Substitutions in a nanobody against a Pseudomonas protein

The target is a pyrroline-5-carboxylate reductase catalytic N-terminal domain-containing protein from Pseudomonas.

Target sequence: MSRTLFLIFAGMVLCTSQAMADSLKLSVIGAGNVGGTLGTLWVKAGHSVMFSSRHPEELDDLVKSAGPNARAGTVSEAAAWGDVIVLSVPYGAMPALSEQLKGKLDGKVVFSTSNPFSGRDGDIGRKALDTGVALADQQYLPGIHLARAFNAIGFASMKDQSGQGKALPVFADDAQARDMGARLVRDAGFVPVLFPLARANEGLPGGPLAGIWSEAELKGKLAP

Starting nanobody, numbered sequentially along its chain: QVQLVESGGGLVQAGGSLRLSCAASGYTSGLEWMGWFRQAPGKEREGVAAMYLEFDIPLYADSVKGRFTISRDKGKNTVYLQMDSLKPEDTATYYCAADDDNDNPTLKFHWGQGTQVTVSS

Here is the predicted structure of the unmutated complex.
Amino acid sequence: MSRTLFLIFAGMVLCTSQAMADSLKLSVIGAGNVGGTLGTLWVKAGHSVMFSSRHPEELDDLVKSAGPNARAGTVSEAAAWGDVIVLSVPYGAMPALSEQLKGKLDGKVVFSTSNPFSGRDGDIGRKALDTGVALADQQYLPGIHLARAFNAIGFASMKDQSGQGKALPVFADDAQARDMGARLVRDAGFVPVLFPLARANEGLPGGPLAGIWSEAELKGKLAP
Amino acid sequence: QVQLVESGGGLVQAGGSLRLSCAASGYTSGLEWMGWFRQAPGKEREGVAAMYLEFDIPLYADSVKGRFTISRDKGKNTVYLQMDSLKPEDTATYYCAADDDNDNPTLKFHWGQGTQVTVSS
């Protein structure tokens, strides 16, 4: 056997070790259409996912369809378990959920797909839009590393457009949130383009960053 | 098409109670939100109470908080509005609404036909 064959085997071993070290524990709070779809994409990308709702016993079909690295839990179990906490809840639920989660998410990366709508979410939704959605998130959940993404793409498009080189904005400021936010968008099958949190409202439905982009188009919008 | 059927409206004296119900059918994905709006003559339609169904979280307008209670029958996708301590100003047509949220970038309500609530002094 030649020395060349031995070096090829050594390289293959290193590649497999790196792949295992990159697996995350993702807690998806809100197992509706968006949370269910994204959580399933992340299971397929090699992550462990805990879906959560008030009634985790109702999530058996979702867990089974997502794959062997999926599980269900209560909101409290999910908050303790994940390396990253994914919020996929109606925004009007934020006051009640933030009271339940008070002090339990400090220092964690929180990845929010949740949108305020004044019609559905009443004054809670209106105040979040007026304050700025990123600042409203941080007021509900102080001490988190916030990333926002997937705020203006439907769940069917998340599934159908995954893996096609499409770009989506990621809104995050600190290094930890930027790194994890970009990672989660990439692992869902999209090209992340990072924007400052101050522009997070632009990524909401009807905003100038809403929709699905080519990488070049979205990078062109980094300058105001 | 999502279909919403309200019942339980009627005439009641001030201080009395009514219980509205709304049954949902015809949805292809799970419902995420069900709620009640009302419209009095000459006024705009306003939100009264709602339920975020995945988390069983109620939301109330300030004008009804403490007097009205929203609840649901999980097995039947039915929400109820228990209206206690009714006032003449609660007189309105009450509409059930639902959001199945099939697409994150848009909010579209499905509406019931409405049921009349009349509170006499």
């Amino acid at each position: 056997m030649s020395r060349t064959l031995f070096l090829i085997f050594a390289g293959m071993v290193l590649c497999t070790s790196q792949a295992m070290a990159d697996s995350l524990k993702l807690s998806v709070i809100g197992a509706g259409n968006v949370g269910g779809t994204l959580g399933t994409l992340w299971v397929k990308a090699g992550h462990s996912v805990m879906f959560s709702s008030r009634h985790p016993e109702e999530l058996d079909d979702l867990v089974k369809s997502a794959g062997p690295n999926a599980r269900a839990g209560t909101v409290s179990e999910a908050a303790a378990w994940g390396d990253v906490i994914v919020l996929s809840v109606p925004y009007g639920a934020m006051p009640a959920l933030s009271e339940q989660l008070k002090g339990k998410l400090d220092g964690k990366v929180v990845f929010s797909t949740s949108n305020p709508f004044s019609g559905r979410d009443g004054d809670i939704g209106r105040k979040a839009l007026d304050t700025g959605v990123a600042l409203a998130d941080q007021q509900y959940l102080p001490g988190i590393h916030l990333a926002r993404a997937f705020n203006a793409i439907g769940f069917a498009s998340m599934k159908d457009q995954s893996g096609q080189g499409k770009a989506l904005p990621v809104f995050a400021d600190d290094a930890q949130a930027r790194d994890m936010g970009a990672r989660l968008v990439r692992d869902a099958g999209f090209v992340p383009v990072l924007f400052p949190l101050a522009r997070a409202n632009e990524g909401l439905p009807g905003g100038p960053l809403a929709g699905i982009w080519s990488e070049a188009e979205l990078k062109g919008k980094l300058a105001p | 098409q999502v279909q919403l059927v309200e019942s339980g409206g009627g005439l009641v004296q001030a201080g009395g109670s009514l219980r509205l119900s709304c049954a949902a059918s015809g949805y292809t994905s799970g419902l995420e939100w069900m709620g009640w709006f009302r419209q009095a003559p000459g006024k705009e339609r306003e939100g009264v109470a709602a339920m975020y169904l995945e988390f069983d979280i109620p939301l109330y307008a300030d004008s009804v908080k403490g007097r009205f209670t929203i609840s649901r029958d999980k097995g039947k996708n039915t929400v109820y509005l228990q209206m206690d301590s009714l006032k003449p100003e609660d007189t309105a047509t009450y509409y059930c609404a639902a959001d199945d949220d099939n697409d994150n970038p848009t909010l579209k309500f499905h509406w019931g036909q409405g049921t009349q609530v009349t509170v006499s002094s």

All structures and binding outcomes here are computed predictions, not measurements.

1. Q: What does p.Asn102Met do in the binder's CDR3? A: It is predicted to diminish binding greatly. Asn102 rests against target Phe155, whereas the mutant cannot be placed on the target with confidence. Methionine trades a short polar amide for a longer, nonpolar chain, but there are no reliable new contacts to show why that matters. The starting design remains the reference.

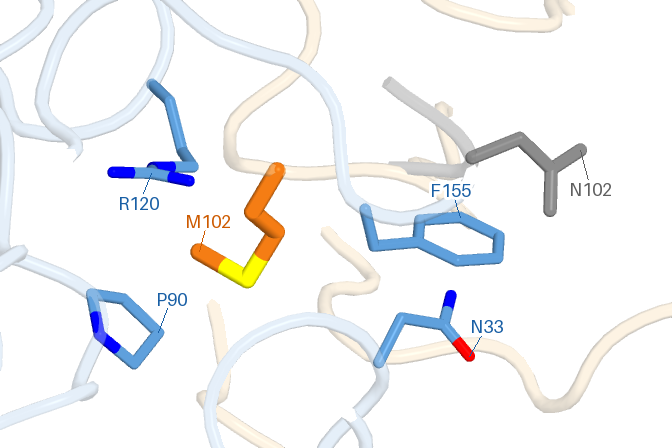
Close-up of p.Asn102Met, laid onto the reference pose, with the old side chain gray, the new one orange, and target Asn33, Pro90, Arg120 and Phe155 blue. Each close-up shows one of several predicted models, with close polar atoms joined by dashes; the text goes by what most predictions agree on, which may be fewer bonds.

2. Q: How does p.Trp33Glu/p.Phe55Gly, spanning CDR1 and CDR2, fare? A: It comes out far behind in the prediction. In the reference, Trp33 lies against target Arg120 and hydrogen-bonds to its backbone, while Phe55 nestles among target Ile29, Gly30, Ser53, Val75, Val89 and Leu97. The mutant has no dependable pose. Removing both aromatic side chains probably sacrifices much buried surface, though their shares of the loss cannot be separated. Neither substitution is kept.

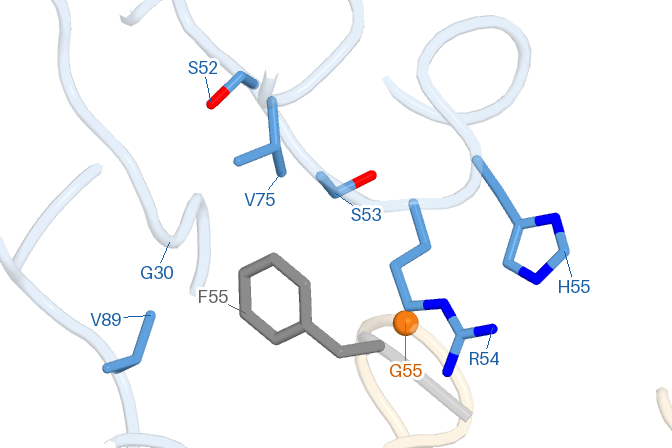
The p.Phe55Gly site, with target Gly30, Ser53, Arg54, Val75 and Val89.

3. Q: What follows when p.Glu54Gln removes a charge from CDR2? A: The substitution is predicted to boost binding. Like the glutamate, Gln54 touches target Ala31 and Ser53 and hydrogen-bonds to the Ala31 backbone. It gives up packing against target Gly30 and adds a main-chain hydrogen bond with the backbone of target Arg54. Nearby, binder Tyr52 gains contact with target Ala93 and loses its bond to the target Arg120 backbone. The loop may simply sit better in this setting. This mutant becomes the reference.

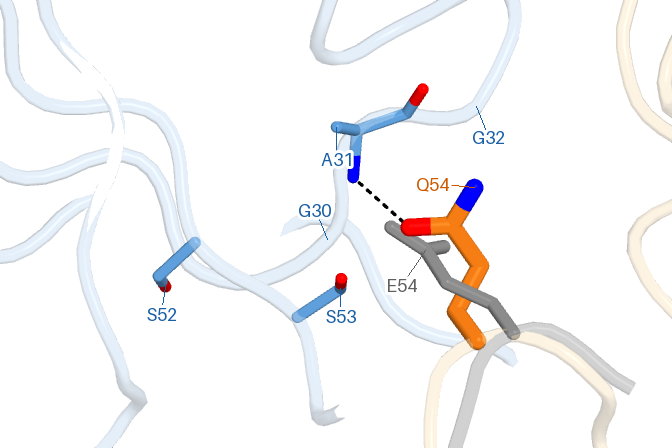
The p.Glu54Gln site beside target Gly30, Ala31, Gly32, Ser52 and Ser53.

4. Q: And if p.Tyr52Phe takes a hydroxyl group off CDR2? A: Predicted binding is essentially unchanged. Either ring lies against target Pro90, Gly92 and Ala93, but only tyrosine hydrogen-bonds to target Asp121. That bond seems to add little, perhaps because its partners must give up bonds to water to form it. The reference keeps Tyr52.

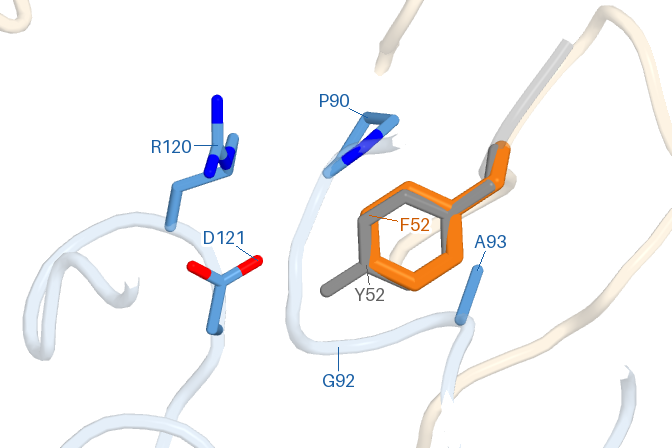
The p.Tyr52Phe site among target Pro90, Gly92, Ala93, Arg120 and Asp121.

5. Q: Where does the CDR3 pair p.Asp101Ser/p.Asn102Ile land? A: It lands far behind in the prediction and is dropped. In the reference, Asp101 only grazes target Asn33 and Phe155, and Asn102 now has no consistent partner. The mutant yields no trustworthy pose, so the contacts do not explain the loss. One possibility is that the original polar residues help shape the loop.

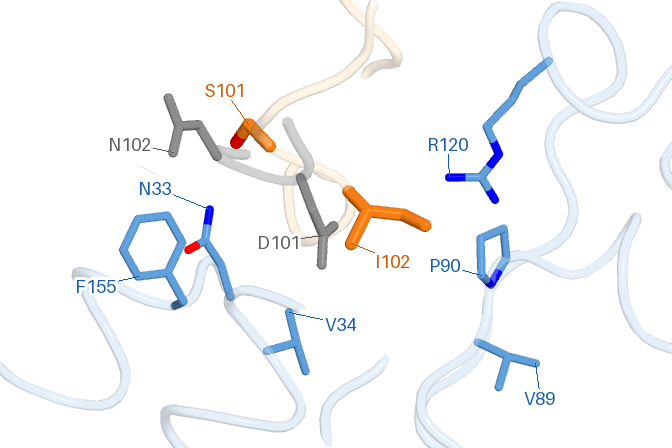
The p.Asp101Ser/p.Asn102Ile mutant overlaid on the reference pose, near target Asn33, Val34, Pro90 and Phe155.

6. Q: What comes of placing tryptophans in CDR1 and CDR3 with p.Glu32Trp/p.Asn102Trp? A: The pair is predicted to diminish binding. Glu32 only brushes target Pro90, and Trp32 finds no lasting contact. Unlike the asparagine, Trp102 presses against target Gly32, Ser88, Val89 and Pro90, and its backbone bonds to target Arg120. Binder Tyr52 exchanges target Ala93 for Arg120, and binder Phe109 leaves target Gly119. Added contact at one position evidently need not improve the whole, and either substitution could be responsible. The reference stands.

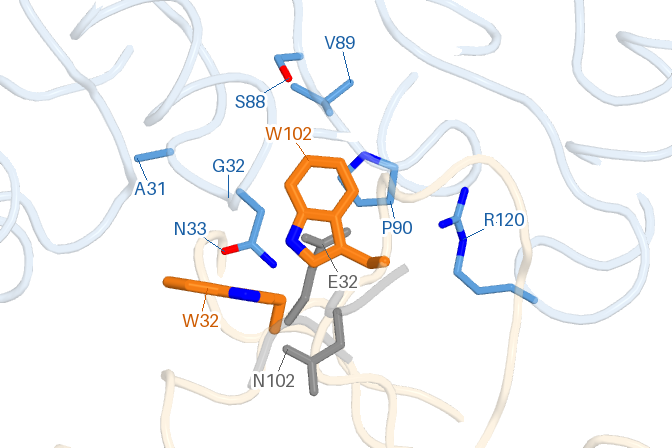
The p.Glu32Trp/p.Asn102Trp sites, with the old binder laid onto the new pose, near target Gly32, Ser88, Val89, Pro90 and Arg120.

7. Q: How does the design respond to p.Asp103Gln in CDR3? A: It comes out ahead in the prediction. Asp103 has no stable hold on the target. Gln103 lies against target Val34, hydrogen-bonds to the backbones of target Thr113 and Phe150, and engages target Asn115 through both side chain and backbone. Glutamine reaches farther than aspartate and can donate hydrogen bonds as well as accept them, which likely suits a site lined with backbone groups. Binder Gly30, Phe37 and Tyr52 also gain contacts, while binder Ile57 and Leu107 lose some packing and binder Asp99 loses its salt bridge to target Arg120. Gln103 joins Gln54 in the reference.

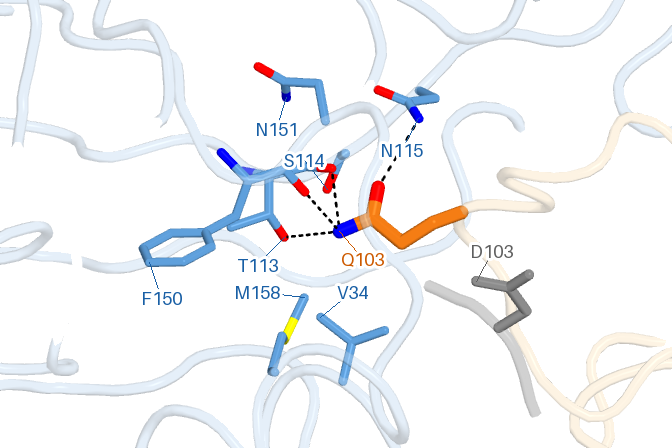
The p.Asp103Gln site, with the old binder laid onto the new pose, among target Val34, Thr113, Asn115 and Phe150.

8. Q: What is the effect of p.Trp33Pro in CDR1? A: This mutant falls behind in the prediction. Pro33 keeps the tryptophan's contact with target Arg120 and adds target Pro90. Binder Glu32 also meets Pro90, and framework residues Arg72 and Gly75 pick up target Glu58. However, binder Gly30 and Glu32 lose hydrogen bonds to target Asn33, and Glu32 leaves target Gly32. Proline restricts the backbone and may bend CDR1 away from those partners. Trp33 stays.

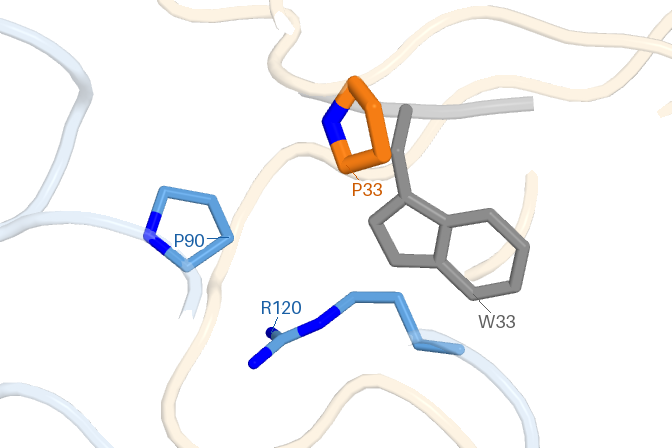
The p.Trp33Pro site next to target Pro90 and Arg120.

9. Q: What about p.Asp101Lys/p.Asn104Phe, which reverses a charge and adds a ring in CDR3? A: It is predicted to diminish binding sharply. In the current reference, Asp101 rests on target Phe155 and bonds to its backbone, whereas Lys101 holds on to nothing consistently. Asn104 contacts target Phe117, but Phe104 meets target Gly154 instead. Binder Gly30 and Asp100 lose their backbone bonds to target Asn33, and binder Asn102 leaves target Pro90. This suggests a wider disturbance of the loops, which cannot be pinned on either substitution. Both are discarded.

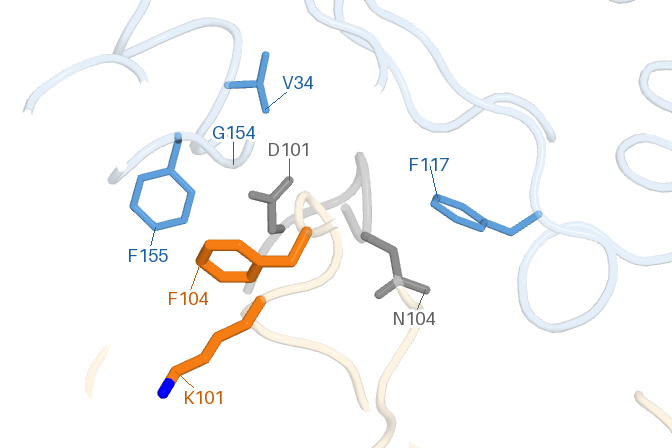
The p.Asp101Lys/p.Asn104Phe sites, with target Val34, Phe117, Gly154 and Phe155.

10. Q: How does p.Tyr52Phe/p.Asp100Glu, in CDR2 and CDR3, compare? A: Together the substitutions are predicted to boost binding. Phe52 forfeits the hydrogen bond to target Asp121, retains target Pro90, Gly92 and Arg120, and adds Ala93. Glu100 does what the aspartate does, lying against target Phe155 and bonding through its backbone to target Asn33. The neutral result in mutant 4 hints that Glu100 contributes, but that comparison uses a different reference, and the contacts do not settle the matter. Both are carried forward.

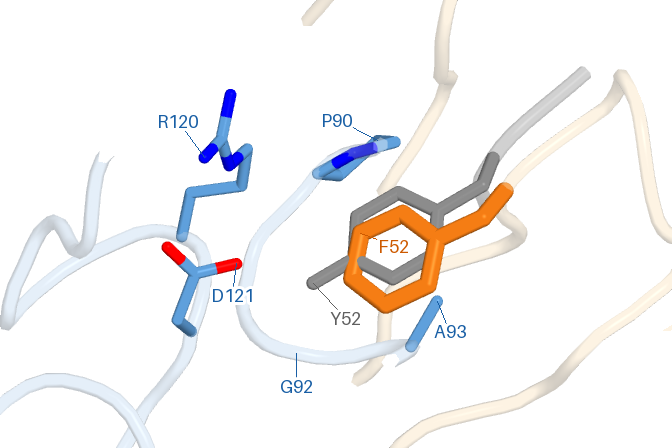
The p.Tyr52Phe substitution with target Pro90, Gly92, Ala93, Arg120 and Asp121.

11. Q: What happens to predicted binding with p.Gln54Glu/p.Asp56Glu in CDR2? A: The mutant comes out ahead. Asp56 hydrogen-bonds to target His55. The longer Glu56 keeps that bond, lies along target Arg54 and His55, and forms a salt bridge with the arginine. The restored Glu54 loses the main-chain bond to target Arg54, but regains target Gly30 and bonds to the backbones of both target Ala31 and Gly32. Carboxylates plausibly suit this glycine-rich loop and its neighboring arginine. Given mutant 3, either the preference at binder position 54 depends on its surroundings or Glu56 outweighs a cost there. The pair enters the reference.

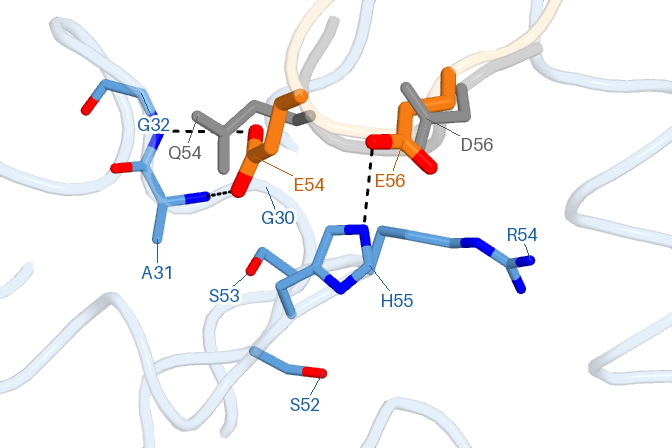
The p.Gln54Glu/p.Asp56Glu sites beside target Gly30, Ala31, Gly32, Ser53, Arg54 and His55.

12. Q: Where does p.Gly30Asn/p.Pro105Ile, in CDR1 and CDR3, leave the design? A: It leaves it behind the reference in the prediction. Binder Gly30 bonds through its backbone to target Asn33, while Asn30 has no regular partner. Pro105 sits on target Ile153 and Gly154, and Ile105 on Ala152 and Ile153. The binder shifts, taking its Ser29 off target Phe155 and its Glu32 from target Gly32 and the Asn33 backbone toward Pro90 and Arg120. Glycine and proline both have unusual backbone preferences, so replacing either might cause the movement. Neither change is retained.

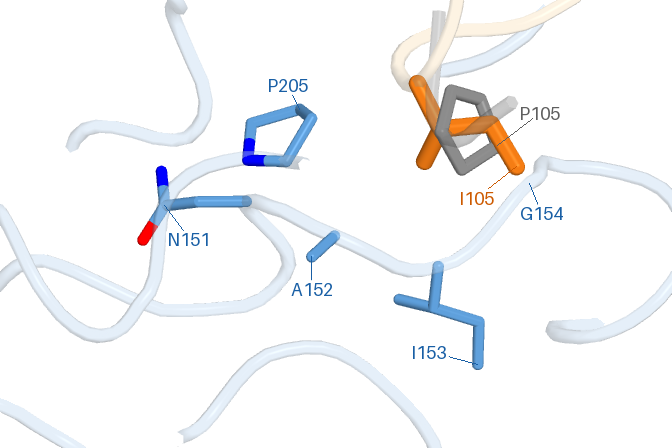
The p.Pro105Ile site near target Asn151, Ala152, Ile153, Gly154 and Pro205.

13. Q: What does CDR3 make of p.Gln103Thr/p.Pro105Trp? A: The pair is predicted to diminish binding substantially. Gln103 hydrogen-bonds to target Thr113, Asn115 and Phe150, whereas Thr103 merely skims target Val34, Phe117 and Arg120. Trp105 covers target Ala152 and Ile153 in place of the proline's Ile153 and Gly154. CDR1 rearranges too, with binder Gly30 and Glu32 losing bonds to target Asn33 as binder Ser29 gains one. Threonine is probably too short to stand in for glutamine, although the bulky tryptophan may share the blame. The reference is unchanged.

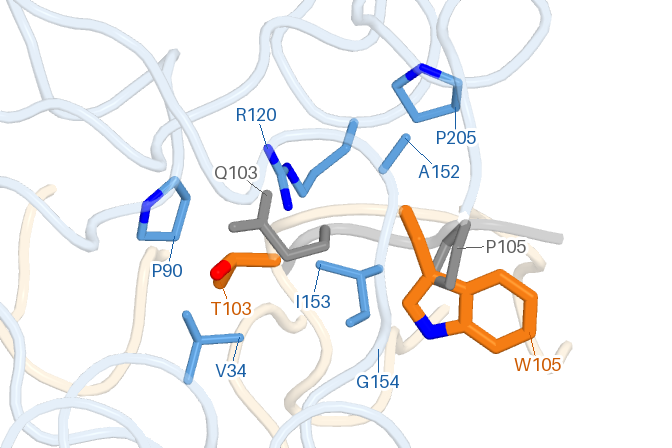
The p.Gln103Thr/p.Pro105Trp sites, with target Val34, Arg120, Ala152, Ile153 and Gly154.

14. Q: How does p.Asn104Gly in CDR3 turn out? A: It comes out far behind in the prediction. Asn104 leans on target Phe117, while Gly104 makes only glancing contact with target Asn115, Phe117 and Pro205. Binder Trp33 and Gln103 gain contacts, but binder Ser29, Gly30 and Glu32 lose theirs with target Phe155, Asn33 and Gly32, respectively. Glycine removes the side chain and frees the backbone, which may unsettle both CDR3 and CDR1. Asn104 is kept.

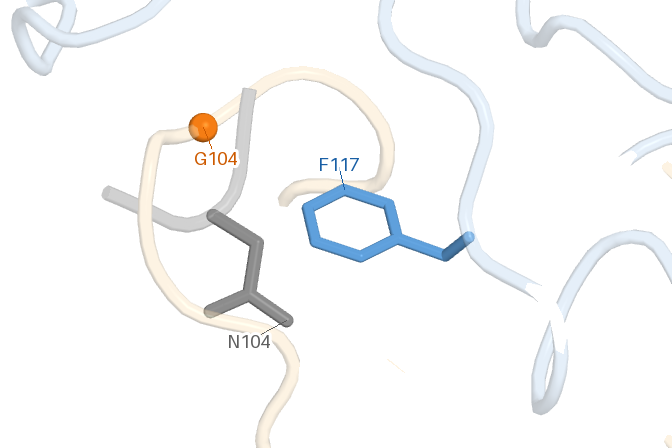
The p.Asn104Gly site beside target Phe117.

The best design overall is mutant 11, which comes out far ahead of the start in the prediction and has a confidently modelled interface. With position 54 back to glutamate, its net change is p.Tyr52Phe/p.Asp56Glu/p.Asp100Glu/p.Asp103Gln.

Final sequence: QVQLVESGGGLVQAGGSLRLSCAASGYTSGLEWMGWFRQAPGKEREGVAAMFLEFEIPLYADSVKGRFTISRDKGKNTVYLQMDSLKPEDTATYYCAADEDNQNPTLKFHWGQGTQVTVSS

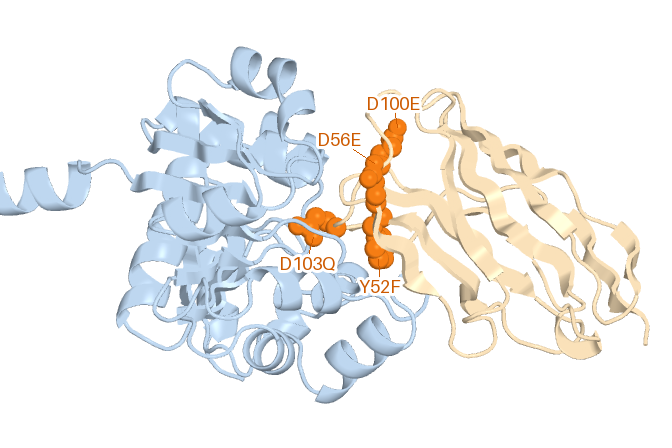
The whole final complex, with the target pale blue, the binder pale orange and the side chains that differ from the start as orange spheres.

What, then, does this target want from a binder? In CDR3, the predictions favor a long, neutral amide at position 103, able to hydrogen-bond to target Thr113, Asn115 and Phe150. They also favor keeping Asn102 and Asn104, since a lone substitution at either carries a large cost. Acidic residues at 100 and 101 against target Phe155, and Pro105 against target Ile153 and Gly154, have support only from paired substitutions.

In CDR2, the favored designs have an aromatic ring at 52 over target Pro90 and Gly92, with the hydroxyl optional, and Phe55 against the nonpolar patch of target Ile29, Val75 and Val89. Glutamates at 54 and 56 do well together, meeting the target's glycine-rich loop and its Arg54 and His55. In CDR1, the predictions favor Trp33 on target Arg120, with binder Gly30 and Glu32 bonded to target Asn33.

The changes they disfavor are proline at binder position 33, glycine at 104, and removal of the rings at 33 and 55 together. Every mutant with a large hydrophobic replacement at 102, 104 or 105 also falls behind, though most carry a second substitution. So does every mutant seen to lose the bond from binder Gly30 to target Asn33, whatever contacts it gains elsewhere.